User: The target is 5-hydroxyisourate hydrolase from the Burkholderia cepacia complex.

Target sequence: MTGISTHLLDVTSGKPIVGVRIELFDLDARPPVLVARAASNADGRNDAPMMSGDLARSGTFELRFHLGAYFTAPDALLDVVAVRFTVTDPAQHYHVPLLCTPWYASVYRGS

Starting minibinder: MTIRLDEDHSITLPEGISRATRIEILKKIIAHLESPKWKNVYKYEDHGGEEARRILERIRRLNLRALRRLLREARA

Backbone model:
Amino acid sequence: MTGISTHLLDVTSGKPIVGVRIELFDLDARPPVLVARAASNADGRNDAPMMSGDLARSGTFELRFHLGAYFTAPDALLDVVAVRFTVTDPAQHYHVPLLCTPWYASVYRGS
Amino acid sequence: MTIRLDEDHSITLPEGISRATRIEILKKIIAHLESPKWKNVYKYEDHGGEEARRILERIRRLNLRALRRLLREARA
């Protein structure tokens, strides 16, 4: 299985984060190029892997999570969270989950 | 502000906030990570089972260590 997946979890509620716009950029391109879009579904995941199959390639990429529209609490302080990572083997699957509160995000890059 | 904790882990915190607000936010985040409610994330992680729990607990511990250090520095 190729491509890139994510899983957005709200640490404060313990529930998935739904409806967040997710963008994947190729940073090797000048200027950076948007290569995939997704939105988090009811489980907090993208429905299909981004940059999979014939589109898979090595390089430096950046996921952008548009959390500002999701956290509407008056004390929420996050807008866009950017996660940069390297794909060294495009035949592999890359899972990049995001653990969020209104005030911070924690990223783990899985296999 | 993004802080790398190790090669596979980072945290992102807001920028351009007062020292008092930063202290308040750090306390809130630490309280959530110390709460029994943290365990609810085990249900939703992709890797499932014992492996997912071990990874998530490692993430929790790394984040707490870094956030506690940042709280001490903000108070200094």

Every structure and binding outcome here is computed, with nothing measured.

The binder's T12, in strand 2, touches target V81 and shares a backbone hydrogen bond with A105. What does T12I do to the strength of the complex?

Model: It is predicted to strengthen it, so T12I becomes the running best. Both contacts persist, and isoleucine probably suits the nonpolar target V81 better than threonine's hydroxyl does.

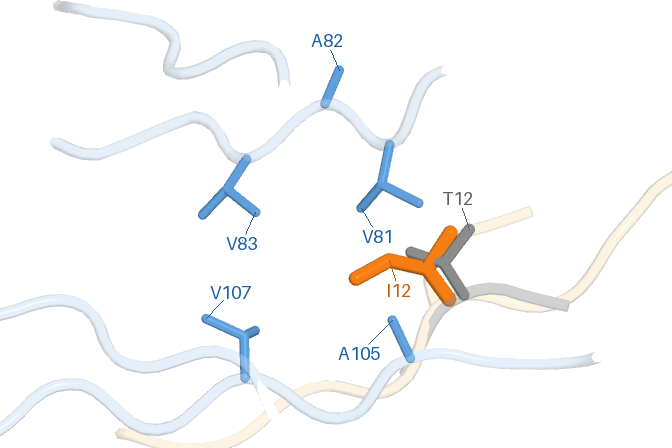
T12I beside target V81, A105 and V107, with the old side chain gray, the new one orange and target residues blue. Dashes in these pictures mark polar contacts in a single prediction; the discussion ignores those that don't recur across predictions.

User: Binder L33, in helix 1, grazes target V11 and Y104. Would L33P outcompete the running best?

Model: Plausibly not; the predictions look evenly matched, and L33 stays. Proline makes no lasting target contact, and binder H9 and N63 lose their links to target Y108 and Y104, respectively. New hydrogen bonds from binder S35 to target V11 and S13 may compensate.

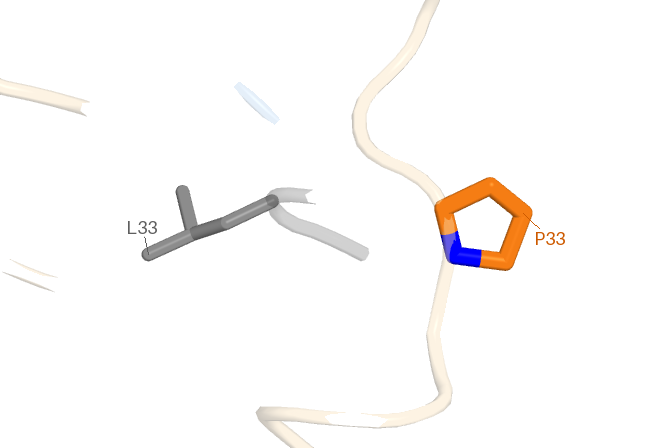
L33P, with the old binder overlaid on the new pose and no target residue near enough to draw.

User: Binder I55, in helix 3, only brushes target Y108. Judge I55L: does binding drop?

Model: No, predicted binding holds steady, and the running best is unchanged. Leucine rests against target Y108, but this exchange of similar side chains apparently adds little.

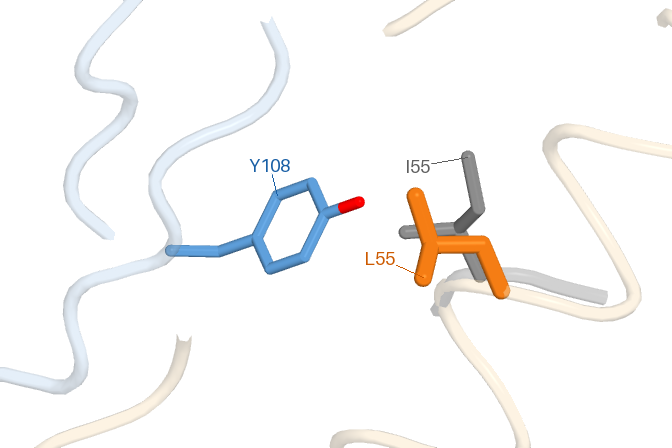
I55L beside target Y108.

User: Binder W38, in helix 2, lies against target V11. Would W38D help or hurt the interaction?

Model: Hurt, according to the prediction. Aspartate finds no stable contact, and binder Y44 leaves target P16, although binder V41 settles against target V11. A small charged group is probably poor cover for this nonpolar patch.

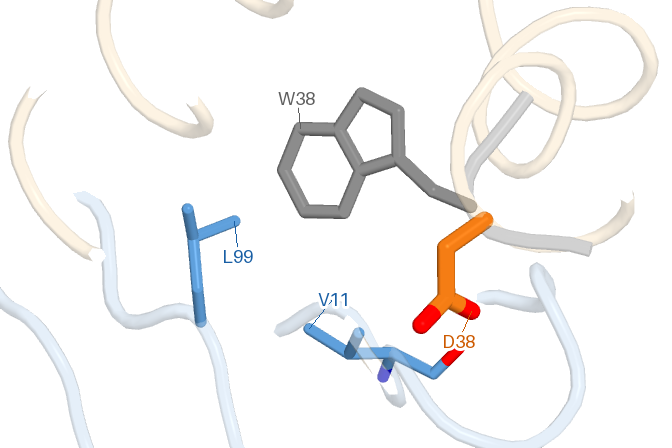
W38D with target V11 and L99.

User: Binder I11, in strand 2, sits against target Y104 and S106. Would I11R raise or lower binding relative to the running best?

Model: It is expected to lower it sharply. The variant has no reliable modelled placement, so its contacts are unknown. A long, charged side chain may be hard to bury here.

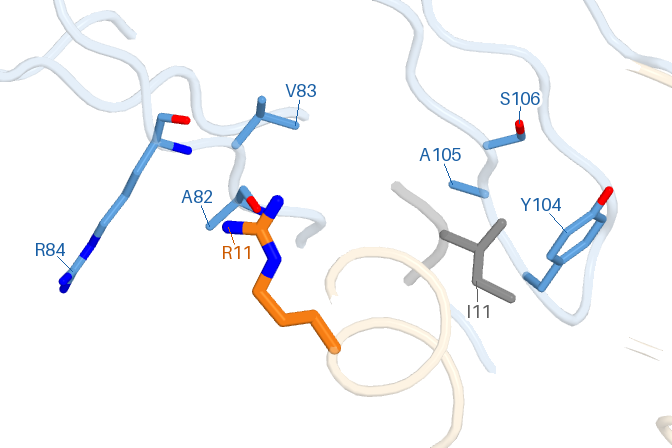
I11R overlaid on the earlier design's pose, near target R84, Y104 and S106.

User: Binder V41, in helix 2, just reaches target V11 and G14. What would you expect from V41E?

Model: Expect much weaker binding. Glutamate only skims target V11, T12 and G14, and likely brings a charge into largely nonpolar surroundings without a partner.

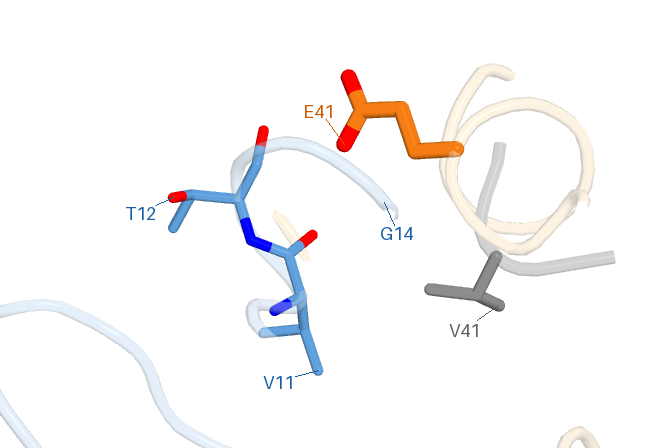
V41E near target V11, T12 and G14, with the old binder overlaid on the new pose.

User: Binder P14, in a loop, leans on target L77. What does P14I do to the strength of the complex?

Model: It greatly weakens the modelled complex. Isoleucine still meets target L77, but binder L13 loses target Y104, while the binder's N-terminus gains backbone hydrogen bonds to target V80 and A82. Proline's rigidity may be keeping the neighboring strand in position.

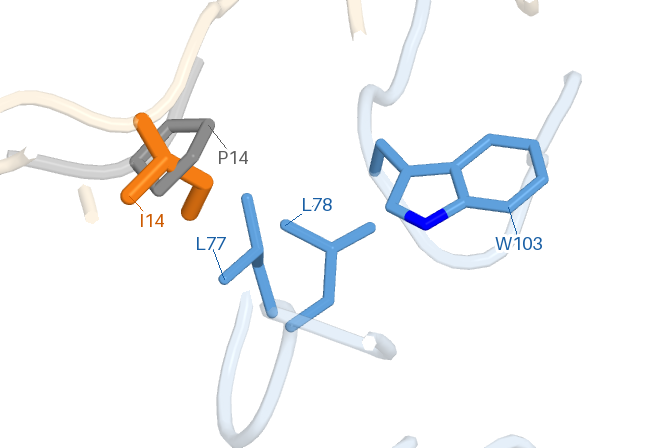
P14I with target L77, L78 and W103.

User: Would I11Y, replacing the binder isoleucine against target Y104 and S106, outcompete the running best?

Model: No, it is predicted to lose by a wide margin. Tyrosine touches the same residues, so the contacts do not explain this. Its ring may be too bulky for the space.

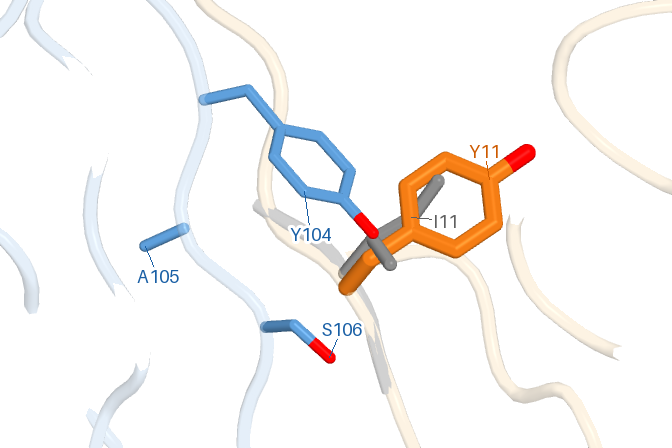
I11Y with target Y104, A105 and S106.

User: Binder S10, in strand 2, pairs its backbone with target V107. Judge S10N: does binding drop?

Model: Yes, predicted binding drops steeply, and no dependable bound arrangement emerges. Asparagine tends to favor turns over strands, which could upset the pairing.

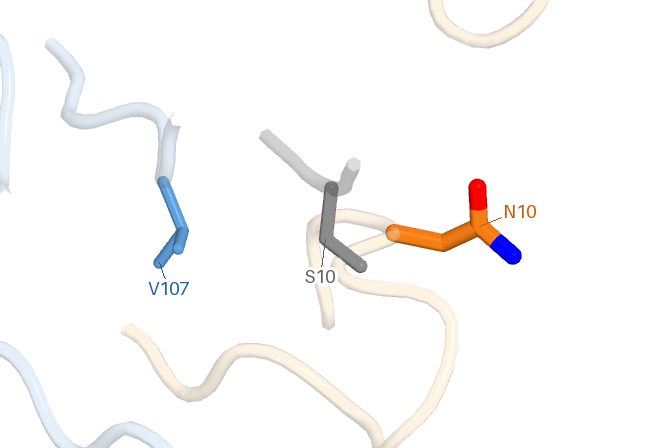
S10N beside target V107.

User: Binder I12 touches target V81 and pairs with the backbone of A105. Would I12S help or hurt?

Model: It hurts badly in the prediction, although both contacts survive. With isoleucine also ahead of threonine, the position seems to reward a nonpolar, beta-branched side chain that favors a strand. Serine offers neither feature.

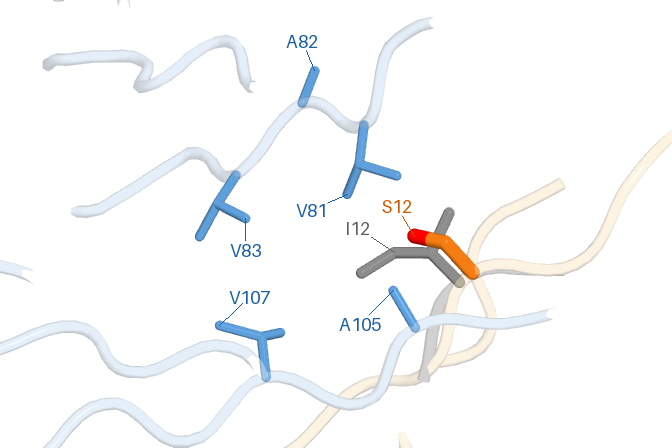
I12S with target V81, A105 and V107.

User: Binder K28, in helix 1, forms a salt bridge with target D75 and lies along W103. Would K28A raise or lower binding?

Model: The computed result is far lower binding. Alanine holds neither partner, and binder I29 also loses target W103, though binder I12 gains target V107. Lysine probably serves twice, with a charged tip for the acid and a hydrocarbon stem for the ring.

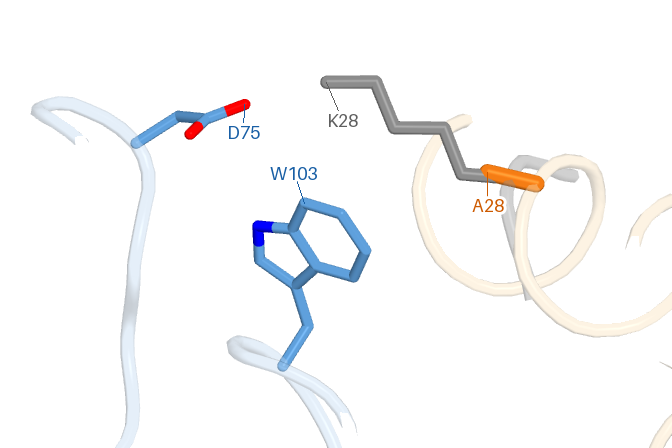
K28A with target D75 and W103.

User: Binder I59, in helix 3, nestles against target L99 and Y108. What would you expect from I59M?

Model: Expect weaker binding. Methionine keeps both partners and adds target S106 and V107, so lost contacts are not the explanation. Its flexible chain may cost more to hold in place than compact isoleucine.

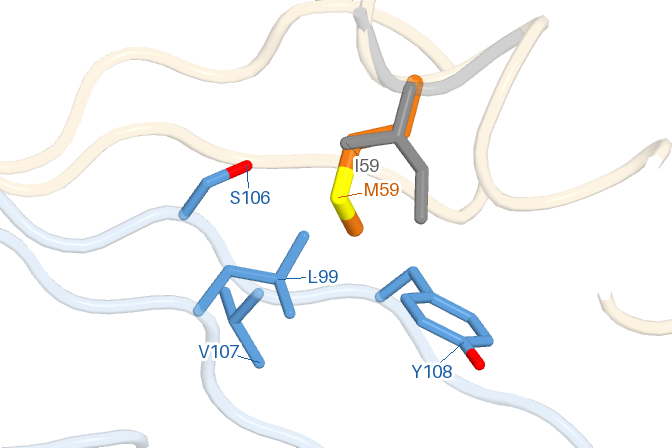
I59M with target L99, S106, V107 and Y108.

User: What does I11L, at the binder position facing target Y104 and S106, do to the strength of the complex?

Model: It is predicted to weaken it, though less than arginine or tyrosine does. Leucine keeps target Y104 but loses S106, and binder N63 no longer hydrogen-bonds to target Y104. Together, these substitutions suggest that isoleucine's shape matters as well as its hydrophobicity.

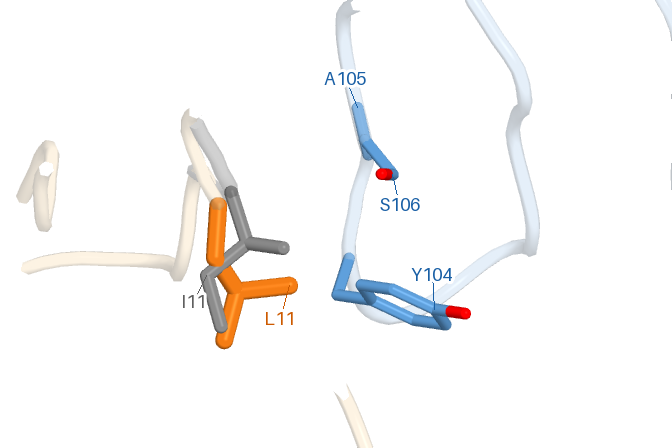
I11L with target Y104, A105 and S106.

User: Would I59F, changing the binder residue against target L99 and Y108, outcompete the running best?

Model: No, the prediction has it losing. Phenylalanine keeps target L99 but trades Y108 for S106. Binder S10 gains a hydrogen bond to target S106, while binder I11 loses that residue and binder I29 loses target W103. As with methionine, a larger side chain seems to fit less well.

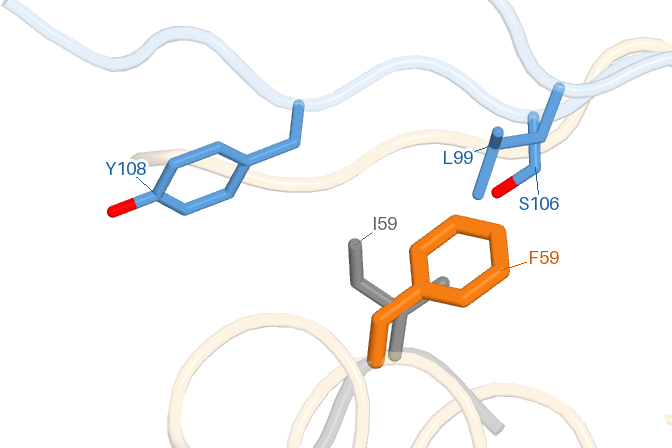
I59F with target L99, S106 and Y108.

User: Binder V41 makes only glancing contact with target V11 and G14. Judge V41L: does binding drop?

Model: No, predicted binding climbs substantially, making T12I/V41L the running best. Leucine settles onto target L9, V11 and G14. Binder P14, L33 and W38 also gain contact with target W103, Y104 and L99, respectively. The extra reach probably fills a gap, with nonpolar surface that glutamate cannot match.

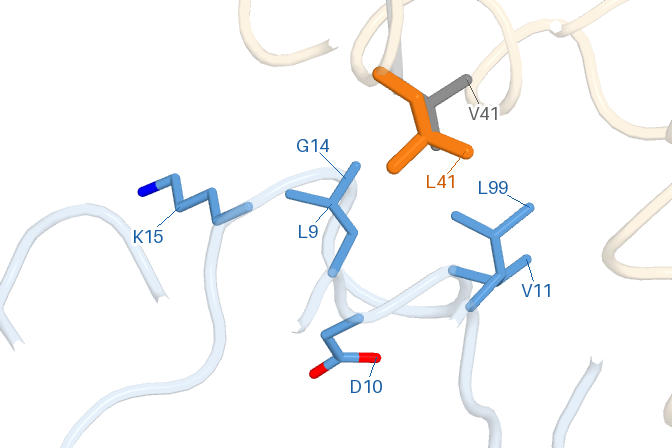
V41L with target L9, V11, G14 and L99.

User: Binder I25, in helix 1, contacts target L77 and W103. Would I25A help or hurt?

Model: It is predicted to help, and T12I/I25A/V41L becomes the running best. Alanine keeps target W103, while binder T21 takes up target L77. Binder I12 gains target V107, and binder P14 loses target W103. Less bulk may let the helix seat more comfortably.

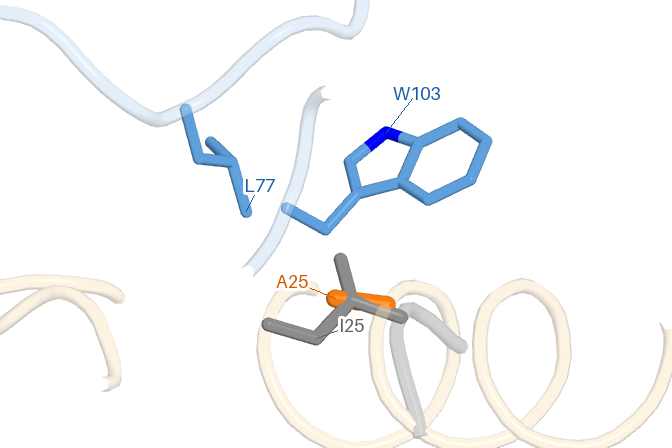
I25A with target L77 and W103.

User: Binder Y44, in helix 2, covers target L9, G14, K15 and P16. Would Y44H raise or lower binding?

Model: Neither; expected binding is about the same, so Y44 stays. Histidine retains target L9 and P16, and binder I55 gains target Y108. A smaller ring apparently suffices.

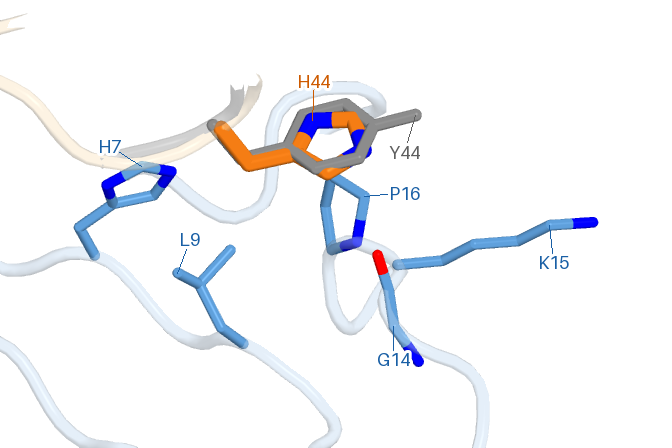
Y44H with target L9, G14, K15 and P16.

User: Which variant ranks best overall?

Model: T12I/I25A/V41L has a confidently modelled interface and is predicted to bind far better than the starting design.

Its sequence: MTIRLDEDHSIILPEGISRATRIEALKKIIAHLESPKWKNLYKYEDHGGEEARRILERIRRLNLRALRRLLREARA

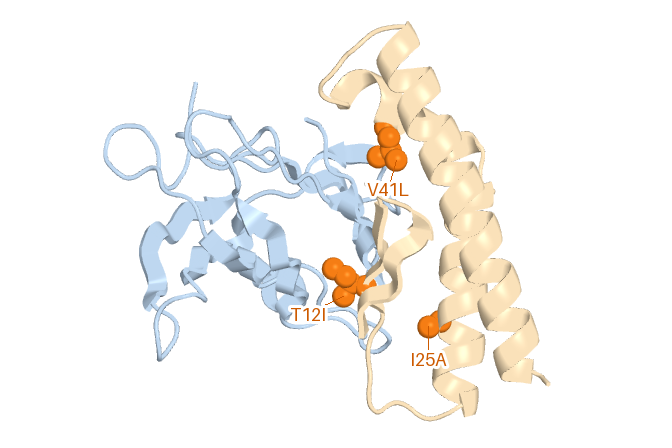
The whole final complex, with the target pale blue, the binder pale orange and the T12I/I25A/V41L side chains as orange spheres.

User: What does this target want from a binder?

Model: The predictions favor a binder strand and adjoining loop that pair with the backbone of target A105, V107 and R109. Along that stretch of the binder, they prefer serine to asparagine at 10, isoleucine at both 11 and 12, and proline in the loop at 14.

The binder's helices cover the surrounding nonpolar surface. Near target W103, the predictions favor a small alanine at 25 and a lysine at 28 that also reaches target D75. Around target L9, V11 and L99, they favor tryptophan at 38 and leucine at 41, with compact isoleucine at 59 against target L99 and Y108. Binder D46 and N63 add polar links to target R45 and to Y104 and S106, respectively, though no variant tests them. Binder positions 33, 44 and 55 each tolerate the one substitution tried.

The predictions disfavor arginine at binder position 11, acidic residues at 38 or 41, trimming 12 to serine or 28 to alanine, and bulkier or differently branched replacements for I11 and I59. Fit appears to matter more than how many target residues a side chain touches.